# Design review: an antibody Fv against a CopG family transcriptional regulator

The target was a CopG family transcriptional regulator from Gammaproteobacteria.

Target sequence: MKRLKCLLSALLLASSMTTVAGEAAADKEMTVYRSPTCGCCGKWIAHVKHNHFAIKDIVSDDMQAVKQKFGVPSELSSCHTAIVDGYVIEGHVPAADIEKLLKTKPNVVGISAPGMPMGSPGMEMGGRQDDYTVVSFDKDGKAQVFSEHKAGQ

Starting design, numbered sequentially along each chain: VH: EVQLVQSGAEVKKPGDSLKISCKGSGYNFNKYWIGWVRQKPGKGLEWMGIIEPRYLIIRYSPSSLGQVSISVDKSISTAYLQWSSLKASDTAMYYCARAKVVKYKNEFTTYEDYWGQGTLVTVSS VL: QSVLTQPPSVSAAPGQKVTISCSGSNSYTGLSYVSWYQQLPETAPKLLIYENTKRPSGIPDRFSGSKSGTSATLGITGLQTGDEADYYCGTVDSDDQTGVFGTGTKVTVL

Predicted complex (target, then binder):
């Protein structure tokens, strides 16, 4: 009778530990800067929230000053600028590319999906899709291919 | 010398697909942007969009966004303009142009320094 | 769509000067660099002026450009019959970084 009560107490402690394990990962915090008139930003924000980013949404009336502050090259600019884990995320970047960036931690300032490529997250325009590239950029503004997105892939 | 040679004139019906081309030569194709410009019969120039060939940086005019696709094949120094379903209102002359990008007060700007001969697209109902 | 306004037409005798204005709305306040294009009848456009005032190689100095505030001007001096064409200004819309052309000006040589 006494040995069975000790075994039940050990099982209850093990059960308590398994229920806590599911709370270990918190969503990464991402700050998004956007203009008051950015209509496409909301769909991209929803995409990254669905992929476990906690969003701090900041409306700015001077997005050029924001992009200059964070070192976004003008030719790589898009409608919004986000910051996560010290990296700049420019425009409609797929969450998978953001995850790749945060996992690999390259020595870059950030990544960009320049312009507003059709078929990028938040730019789903009736099934039309551009080929587009997500590019990385360094502190000197030099770009490299980070990932390629082909139409129909 | 810099040349942009466009594909020949097209006669199409509403609902047809179409892809027209612009081949660049005499320069490093990857160092310049390619723009597309429409001119409807008796009308002025209408900027449609632009593409940077290395990184596929694409910008569309509001009237072109979702209506056409701009692409490149770098291996043959060629840019494309494509419709999935033509309308009679797409009847126009279509020019490609090489574009140079310059920075101005933290903004980029472009200008079209060499132009193709044009592709006349006629869409009859 | 954003509009760069030009006069629909100007005319002068050979040897005279014409000027063509290009002006934007408030959305073009502090316009980017302005370019100018000549379109001869039945031909593709040709660049005349870039970065407000600069001429490409091969463009004679009788073509000149200037910009003040939200307005740009193309000047053509020593007007020739070969200058009879349509002329367009062009710039980039600072709000969405897309290109725009002016409404066009027909130059007639009298």
């Amino acid at each position: 009778m006494k040995r069975l009560k000790c075994l039940l107490s050990a099982l209850l402690l093990a059960s308590s530990m398994t229920t806590v394990a599911g709370e270990a990962a918190a969503d990464k915090e991402m700050t998004v800067y956007r203009s008051p008139t950015c209509g496409c930003c909301g769909k991209w924000i929803a995409h990254v929230k669905h992929n476990h980013f906690a969003i701090k949404d900041i409306v700015s009336d001077d997005m050029q000053a924001v992009k200059q502050k964070f070192g976004v090259p003008s030719e790589l600019s898009s409608c919004h600028t986000a910051i996560v884990d010290g990296y700049v995320i420019e425009g409609h970047v797929p969450a998978a590319d953001i995850e790749k960036l945060l996992k690999t931690k390259p020595n870059v300032v950030g990544i960009s999906a320049p312009g507003m490529p059709m078929g990028s997250p938040g730019m789903e325009m009736g099934g039309r899709q551009d080929d587009y590239t997500v590019v990385s950029f360094d502190k000197d503004g030099k770009a490299q291919v980070f990932s390629e997105h082909k139409a129909g892939q | 010398e810099v040349q942009l040679v466009q594909s020949g004139a097209e006669v199409k019906k509403p609902g047809d697909s179409l892809k027209i081309s612009c081949k660049g030569s005499g320069y490093n194709f990857n160092k310049y942007w390619i723009g597309w410009v429409r001119q409807k019969p008796g009308k002025g120039l209408e900027w449609m969009g632009i593409i940077e060939p290395r990184y596929l940086i694409i910008r569309y005019s509001p009237s072109s966004l979702g209506q056409v696709s701009i692409s490149v094949d770098k291996s043959i120094s060629t840019a494309y303009l494509q419709w999935s379903s033509l309308k009679a209102s797409d009847t126009a002359m279509y020019y490609c142009a090489r574009a140079k990008v310059v920075k101005y007060k933290n903004e980029f700007t472009t200008y079209e320094d060499y132009w193709g001969q044009g592709t006349l697209v006629t869409v009859s109902s | 769509q954003s509009v760069l306004t030009q006069p629909p037409s100007v005319s002068a005798a050979p040897g005279q000067k014409v000027t063509i204005s290009c002006s934007g709305s408030n959305s073009y306040t502090g316009l980017s660099y302005v370019s100018w294009y000549q379109q001869l009848p039945e031909t593709a456009p040709k660049l005349l002026i870039y970065e407000n005032t600069k001429r490409p190689s091969g463009i004679p100095d009788r073509f000149s450009g200037s910009k003040s505030g939200t307005s740009a001007t193309l000047g053509i001096t020593g007007l020739q019959t070969g200058d009879e064409a349509d002329y367009y200004c062009g710039t980039v819309d600072s709000d969405d970084q897309t290109g725009v052309f002016g409404t066009g000006t027909k130059v007639t040589v009298l």

Every structure and effect reported here was predicted by computation rather than measured.

## CDR-H2 and its neighbours

The first variant carried heavy-chain I57T, at a CDR-H2 isoleucine that rested against target Pro114. Put simply, the edit was predicted to make the binder stick far less tightly, and the starting design remained the reference. The variant could not be placed reliably on the target. Threonine is smaller and more polar, so it probably could not reproduce a close hydrophobic fit.

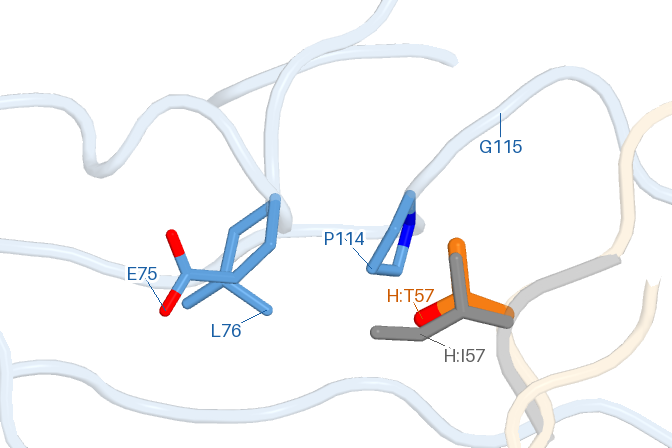
Heavy-chain I57T is overlaid on the reference pose, with the old side chain gray, the new one orange, and target Glu75, Leu76, Pro114 and Gly115 blue. Only one of the repeated predictions is pictured each time, with dashes for its possible hydrogen bonds; the description keeps to bonds found in a majority of the models.

Next came heavy-chain W33Y/I58R with light-chain S94A. Trp33 had grazed target Glu75, Ile58 had lain against target Asp130, and Ser94 had made no lasting contact. Predicted affinity improved, and this variant became the reference. Arg58 formed a salt bridge with Asp130 and a hydrogen bond to the target's Asp131 backbone, while contacts at the other edited sites were unchanged. Charge pairing may have helped, but no edit was isolated.

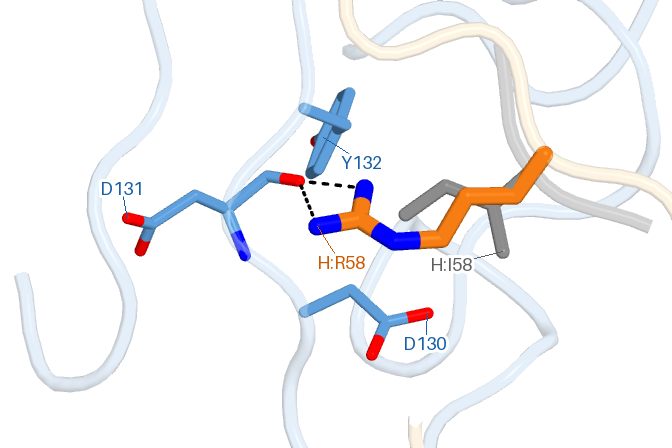
Heavy-chain I58R is shown beside target Asp130, Asp131 and Tyr132.

Heavy-chain Y55N replaced a CDR-H2 tyrosine that lay across target strand residues Val135, Ala143, Gln144 and Val145. It also hydrogen-bonded to the Ala143 backbone and, through its own backbone, to target Thr133. The outcome was a large predicted loss of binding. No dependable binding pose emerged, plausibly because a small polar amide could not cover this mostly nonpolar patch.

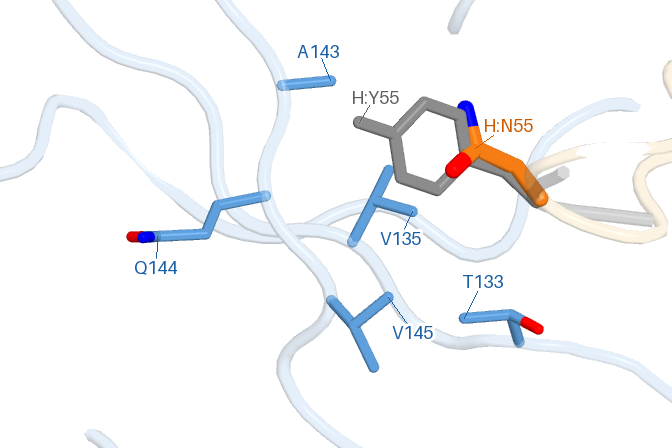
Heavy-chain Y55N is overlaid on the reference pose near target Thr133, Val135, Ala143 and Val145.

## CDR-H3 and the target helix

Heavy-chain E107R reversed the charge of a residue that touched and hydrogen-bonded to target Gln64. The computed call was better, and the edit joined the reference. Arg107 still leaned on Gln64 but lacked the hydrogen bond, so the contacts did not explain the gain.

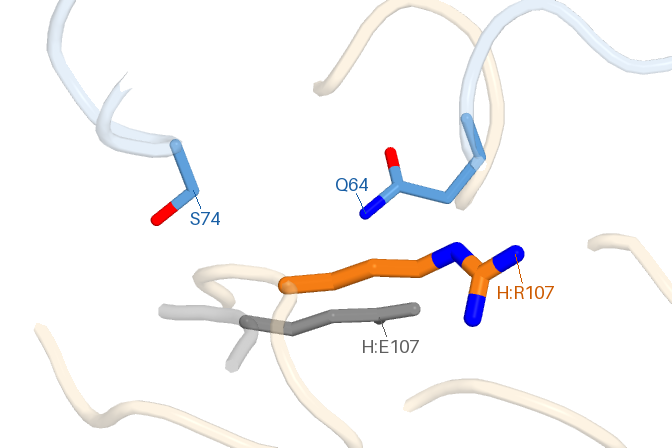
Heavy-chain E107R is shown with target Gln64 and Ser74.

## CDR-H2 along the target strands and loops

Heavy-chain Y55F removed the hydroxyl from the tyrosine that covered the strand patch and bonded to the target's Ala143 backbone. The binder ended up binding better in the prediction, and Phe55 was carried forward. It packed against target Val135, Ala143, Gln144 and Val145 and kept the backbone bond to Thr133. The Ala143 bond disappeared, as did a contact between heavy-chain Leu65 and target Met123. The ring apparently mattered more than the hydroxyl, which may have been costly to bury.

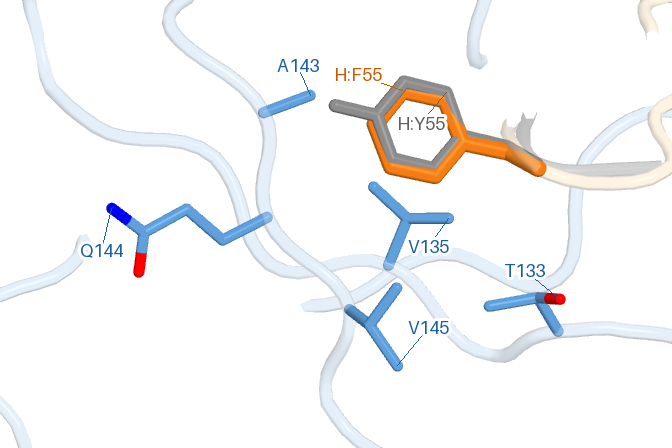
Heavy-chain Y55F is shown against target Thr133, Val135, Ala143, Gln144 and Val145.

Heavy-chain L56E put an acid where leucine had rested on target Asp131. The modelled binder stuck less tightly. Glu56 sat close to Asp131, suggesting repulsion between like charges, and heavy-chain Phe55 lost touch with target Gln144.

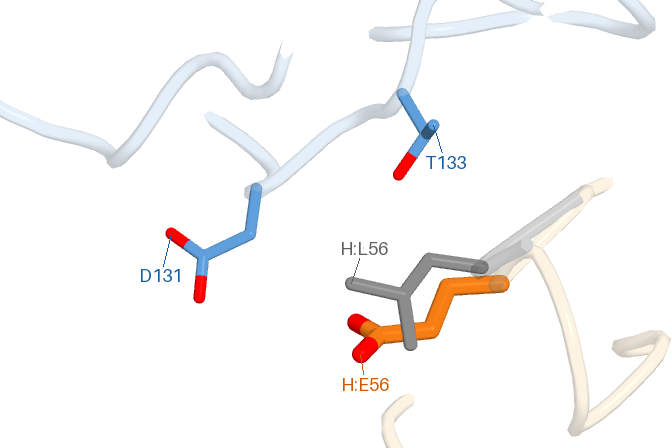
Heavy-chain L56E is shown near target Asp131 and Thr133.

Heavy-chain L56Y exchanged the same leucine on target Asp131 for an aromatic residue. Predicted affinity was compromised. Tyr56 only brushed target Asp131 and Thr133, so the larger ring probably could not settle where leucine had.

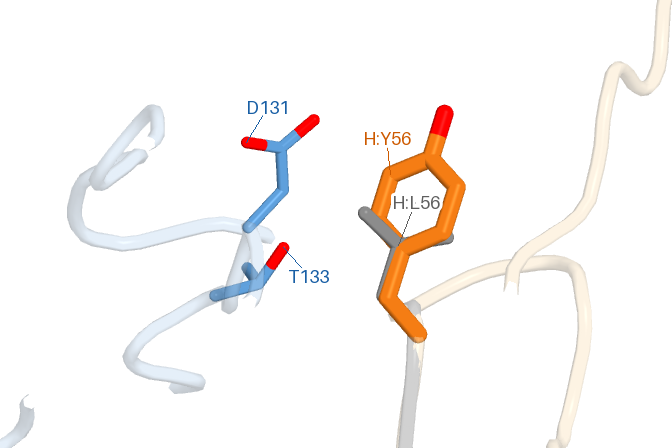
Heavy-chain L56Y is shown near target Asp131 and Thr133.

Heavy-chain I57L moved a branch in the side chain resting on target Pro114. The result was a large loss of computed binding. Leu57 still met Pro114, leaving the drop unexplained by contacts. Hydrophobicity alone seemed insufficient, and isoleucine's exact shape may have mattered.

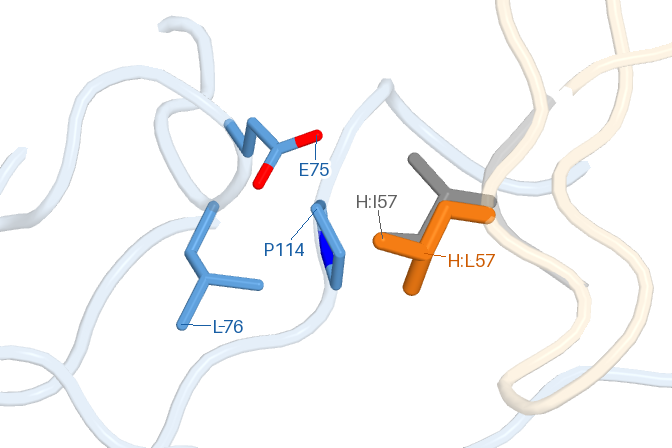
Heavy-chain I57L is shown with target Glu75, Leu76 and Pro114.

Heavy-chain F55M/L56Y/R59Y changed the ring on the strand patch, the leucine on target Asp131, and an arginine that hydrogen-bonded to the backbones of target Glu75 and Ser77. The predicted call was far worse. Met55 retained only target Val135, Tyr56 skimmed Asp131, and Tyr59 bonded to the Ser77 backbone and touched target Gly115.

Elsewhere, heavy-chain Lys103 gained a salt bridge to Glu75, but heavy-chain Tyr33 and Val101 lost their contacts with that glutamate, and heavy-chain Gly66 lost its bond to target Arg128. Reduced strand coverage probably contributed, although only L56Y had been tested alone.

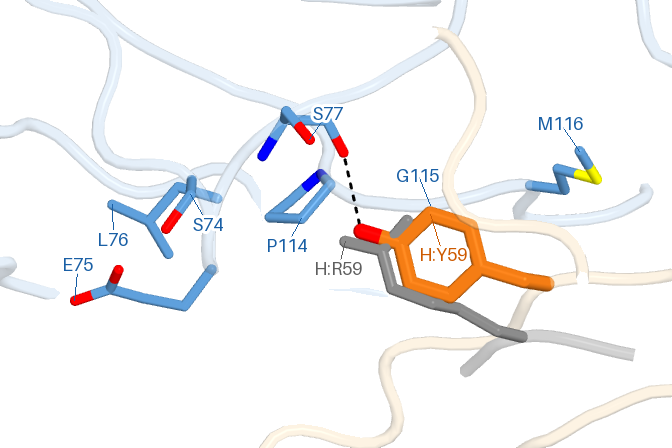
Heavy-chain R59Y is shown among target Glu75, Ser77, Pro114 and Gly115.

Heavy-chain L56V shortened the side chain lying on target Asp131. The binder was predicted to end up binding worse. Val56 scarcely reached target Asp131 and Thr133, and heavy-chain Leu65 came away from target Met118. Together with the glutamate and tyrosine results, this suggested a preference for leucine's length and shape.

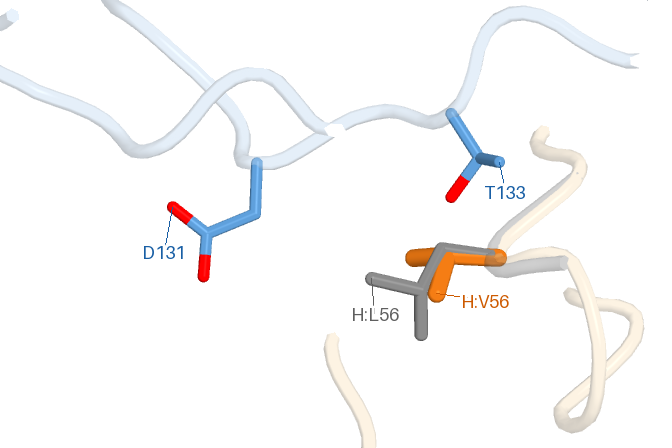
Heavy-chain L56V is shown beside target Asp131 and Thr133.

Heavy-chain F55I placed a branched aliphatic group where the ring had spanned target Val135 and Ala143 through Val145. In short, the binder was expected to stick less tightly. Ile55 kept Val135 and the backbone bond to target Thr133 but lost the rest of the patch, which likely required the reach of a ring.

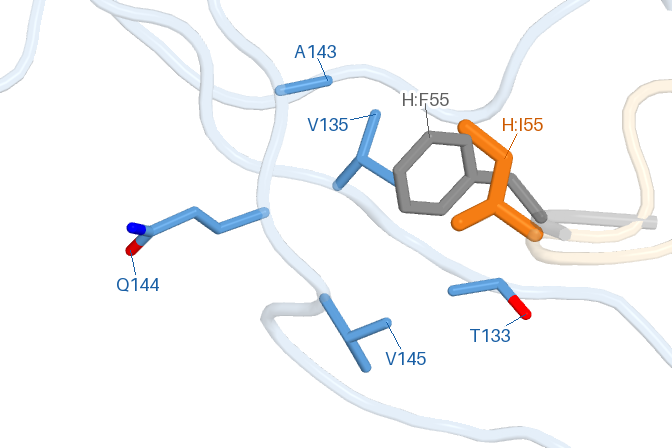
Heavy-chain F55I is shown with target Thr133, Val135, Ala143, Gln144 and Val145.

## Heavy-chain loops around target Gln64 and Glu75

In heavy-chain L56G/R107K/F108S, the old leucine had touched target Asp131, the arginine Gln64, and the phenylalanine Ser74 and Glu75. Predicted affinity was severely compromised. Gly56 made no persistent contact, Lys107 stayed on Gln64, and Ser108 hydrogen-bonded to Ser74.

Heavy-chain Lys103 paired with Glu75 as heavy-chain Tyr33 and Val101 lost it. Light-chain Ala94 gained a backbone bond to Gln64, while light-chain Gln97 lost its bond to target Ser77. The new polar contacts apparently could not make up for lost packing, though the edits' effects could not be separated.

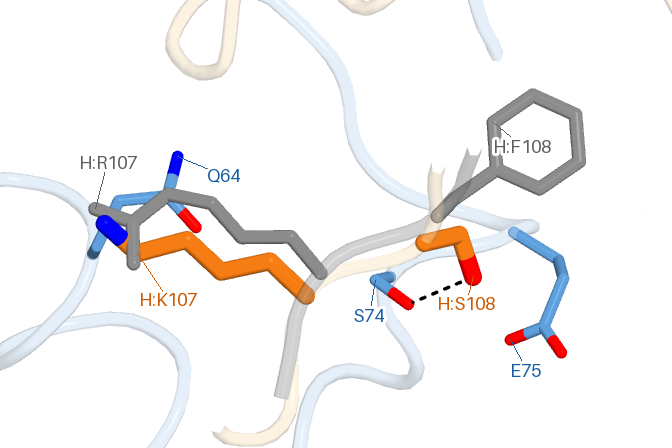
Heavy-chain R107K/F108S is shown with target Gln64, Ser74 and Glu75.

Heavy-chain Y33F/L56A/R107V altered the CDR-H1 tyrosine, which by then hydrogen-bonded to target Glu75, along with the residues on target Asp131 and Gln64. The outcome was a predicted loss of binding. Val107 still touched Gln64, but Phe33 and Ala56 had no stable partners. Heavy-chain Phe55 lost target Thr133 and Gln144, and heavy-chain Val101 lost Glu75. Both the missing hydroxyl and the shortened leucine were plausible causes.

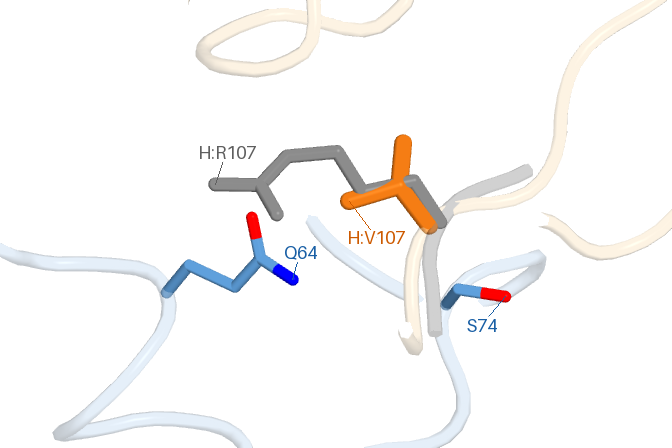
Heavy-chain R107V is shown near target Gln64 and Ser74.

## The target loops at Pro114 and Asp130

Heavy-chain I57P introduced proline in place of the isoleucine on target Pro114. The computed call was far worse, and the variant's position on the target was uncertain. Proline probably lost isoleucine's fit and may also have distorted the CDR-H2 backbone.

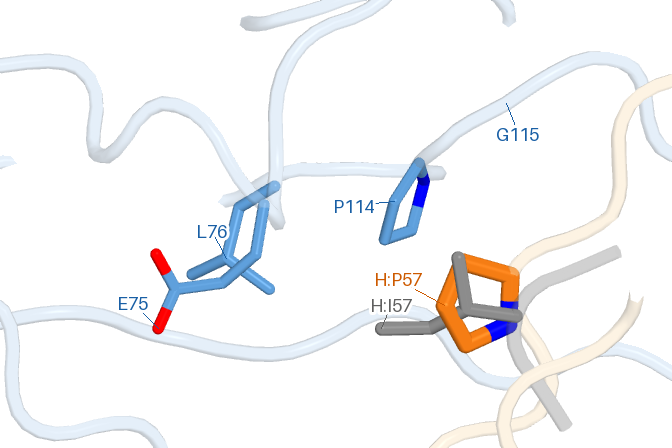
Heavy-chain I57P is shown with target Glu75, Leu76, Pro114 and Gly115.

Heavy-chain R58S removed the arginine that paired with target Asp130 and bonded to the Asp131 backbone. The modelled binder ended up binding about as well as before, and the reference kept Arg58. Ser58 instead hydrogen-bonded to the backbone of target Met116 through both its side chain and its backbone, which may have offset the lost salt bridge.

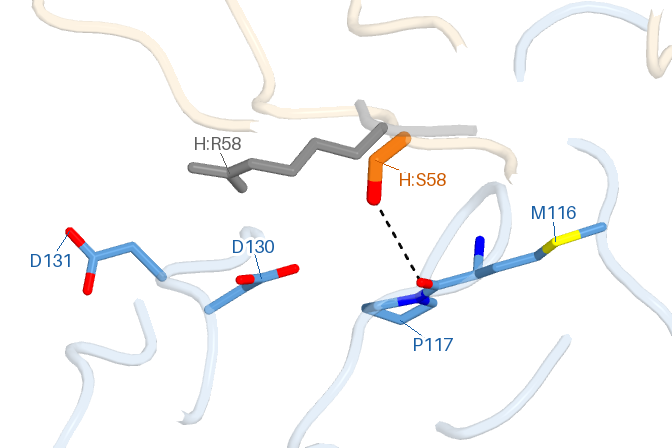
Heavy-chain R58S is shown with target Met116, Pro117, Asp130 and Asp131.

Heavy-chain I57E/N106R/F108D put charges in place of the isoleucine on target Pro114, an asparagine that grazed target Gln64, Gln68 and Ser74, and the ring on target Ser74 and Glu75. The binder was predicted to stick far less tightly, and no trustworthy pose was found. Losing Ile57 could have sufficed, judging by its single edits, but the CDR-H3 changes may have contributed.

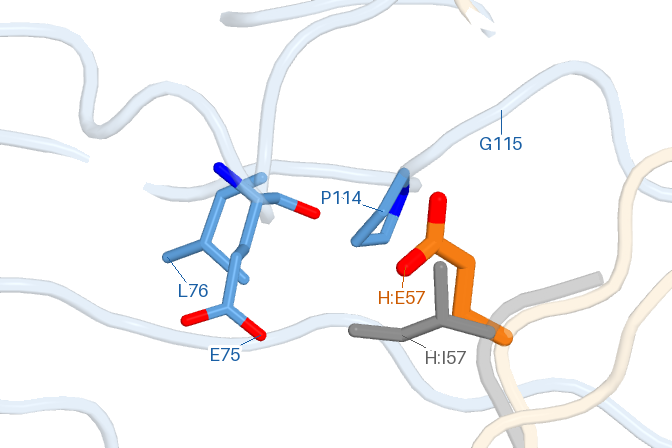
Heavy-chain I57E is overlaid on the reference pose near target Glu75, Leu76, Pro114 and Gly115.

Heavy-chain R58N substituted a neutral amide for the arginine engaging target Asp130 and Asp131. Predicted affinity was essentially unaltered, and the reference stood. Asn58 hydrogen-bonded to Asp130 and made a backbone-to-backbone bond with target Met116, again suggesting that hydrogen bonds could stand in for the charge.

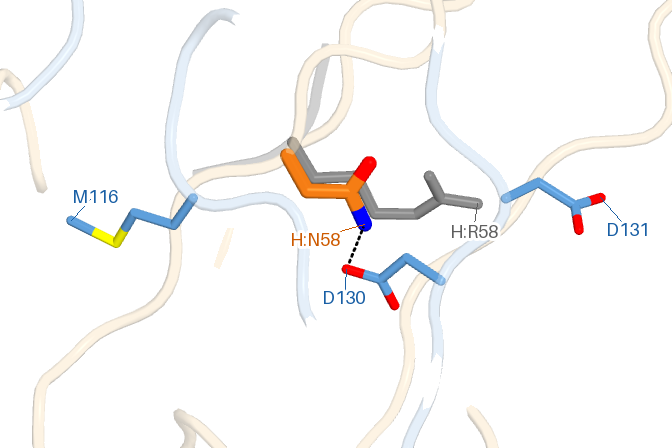
Heavy-chain R58N is shown with target Met116, Asp130 and Asp131.

## The whole interface

The best design carried heavy-chain W33Y/Y55F/I58R/E107R and light-chain S94A. It was predicted to bind far better than the start, with a confidently modelled interface.

Final design: VH: EVQLVQSGAEVKKPGDSLKISCKGSGYNFNKYYIGWVRQKPGKGLEWMGIIEPRFLIRRYSPSSLGQVSISVDKSISTAYLQWSSLKASDTAMYYCARAKVVKYKNRFTTYEDYWGQGTLVTVSS VL: QSVLTQPPSVSAAPGQKVTISCSGSNSYTGLSYVSWYQQLPETAPKLLIYENTKRPSGIPDRFSGSKSGTSATLGITGLQTGDEADYYCGTVDADDQTGVFGTGTKVTVL

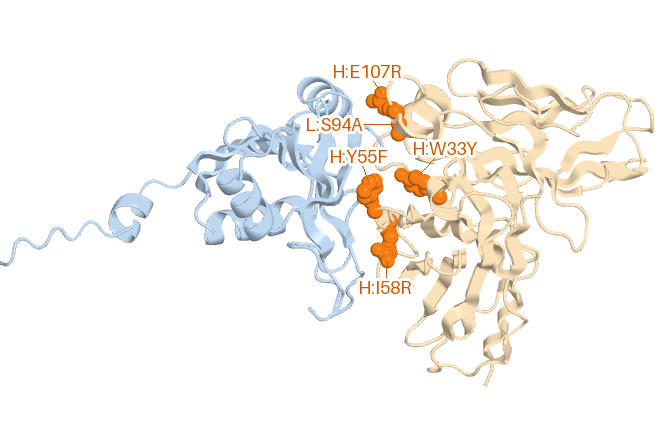
The final complex is shown with the target pale blue, the binder pale orange, and side chains that differ from the start as orange spheres.

The predictions favored an interface built on heavy-chain CDR-H2. Position 55 did best with a nonpolar aromatic ring over target Val135 and Ala143 through Val145, position 56 with leucine against target Asp131, and position 57 with isoleucine on target Pro114. Position 58 accepted arginine, serine or asparagine, each able to form hydrogen bonds. In CDR-H3, arginine was preferred to glutamate at position 107, beside target Gln64.

Supporting contacts came from heavy-chain Tyr33, Arg59, Val101 and Phe108 and light-chain Gln97 along the target's Ser74–Ser77 loop. Heavy-chain framework residues, including Tyr60, engaged target Met118, Arg128 and Asp130. None of these binder positions was edited alone, so their requirements remained less certain.

The predictions argued against replacing heavy-chain Ile57, even with leucine, against losing the ring at 55, and against a shorter, bulkier or acidic side chain at 56.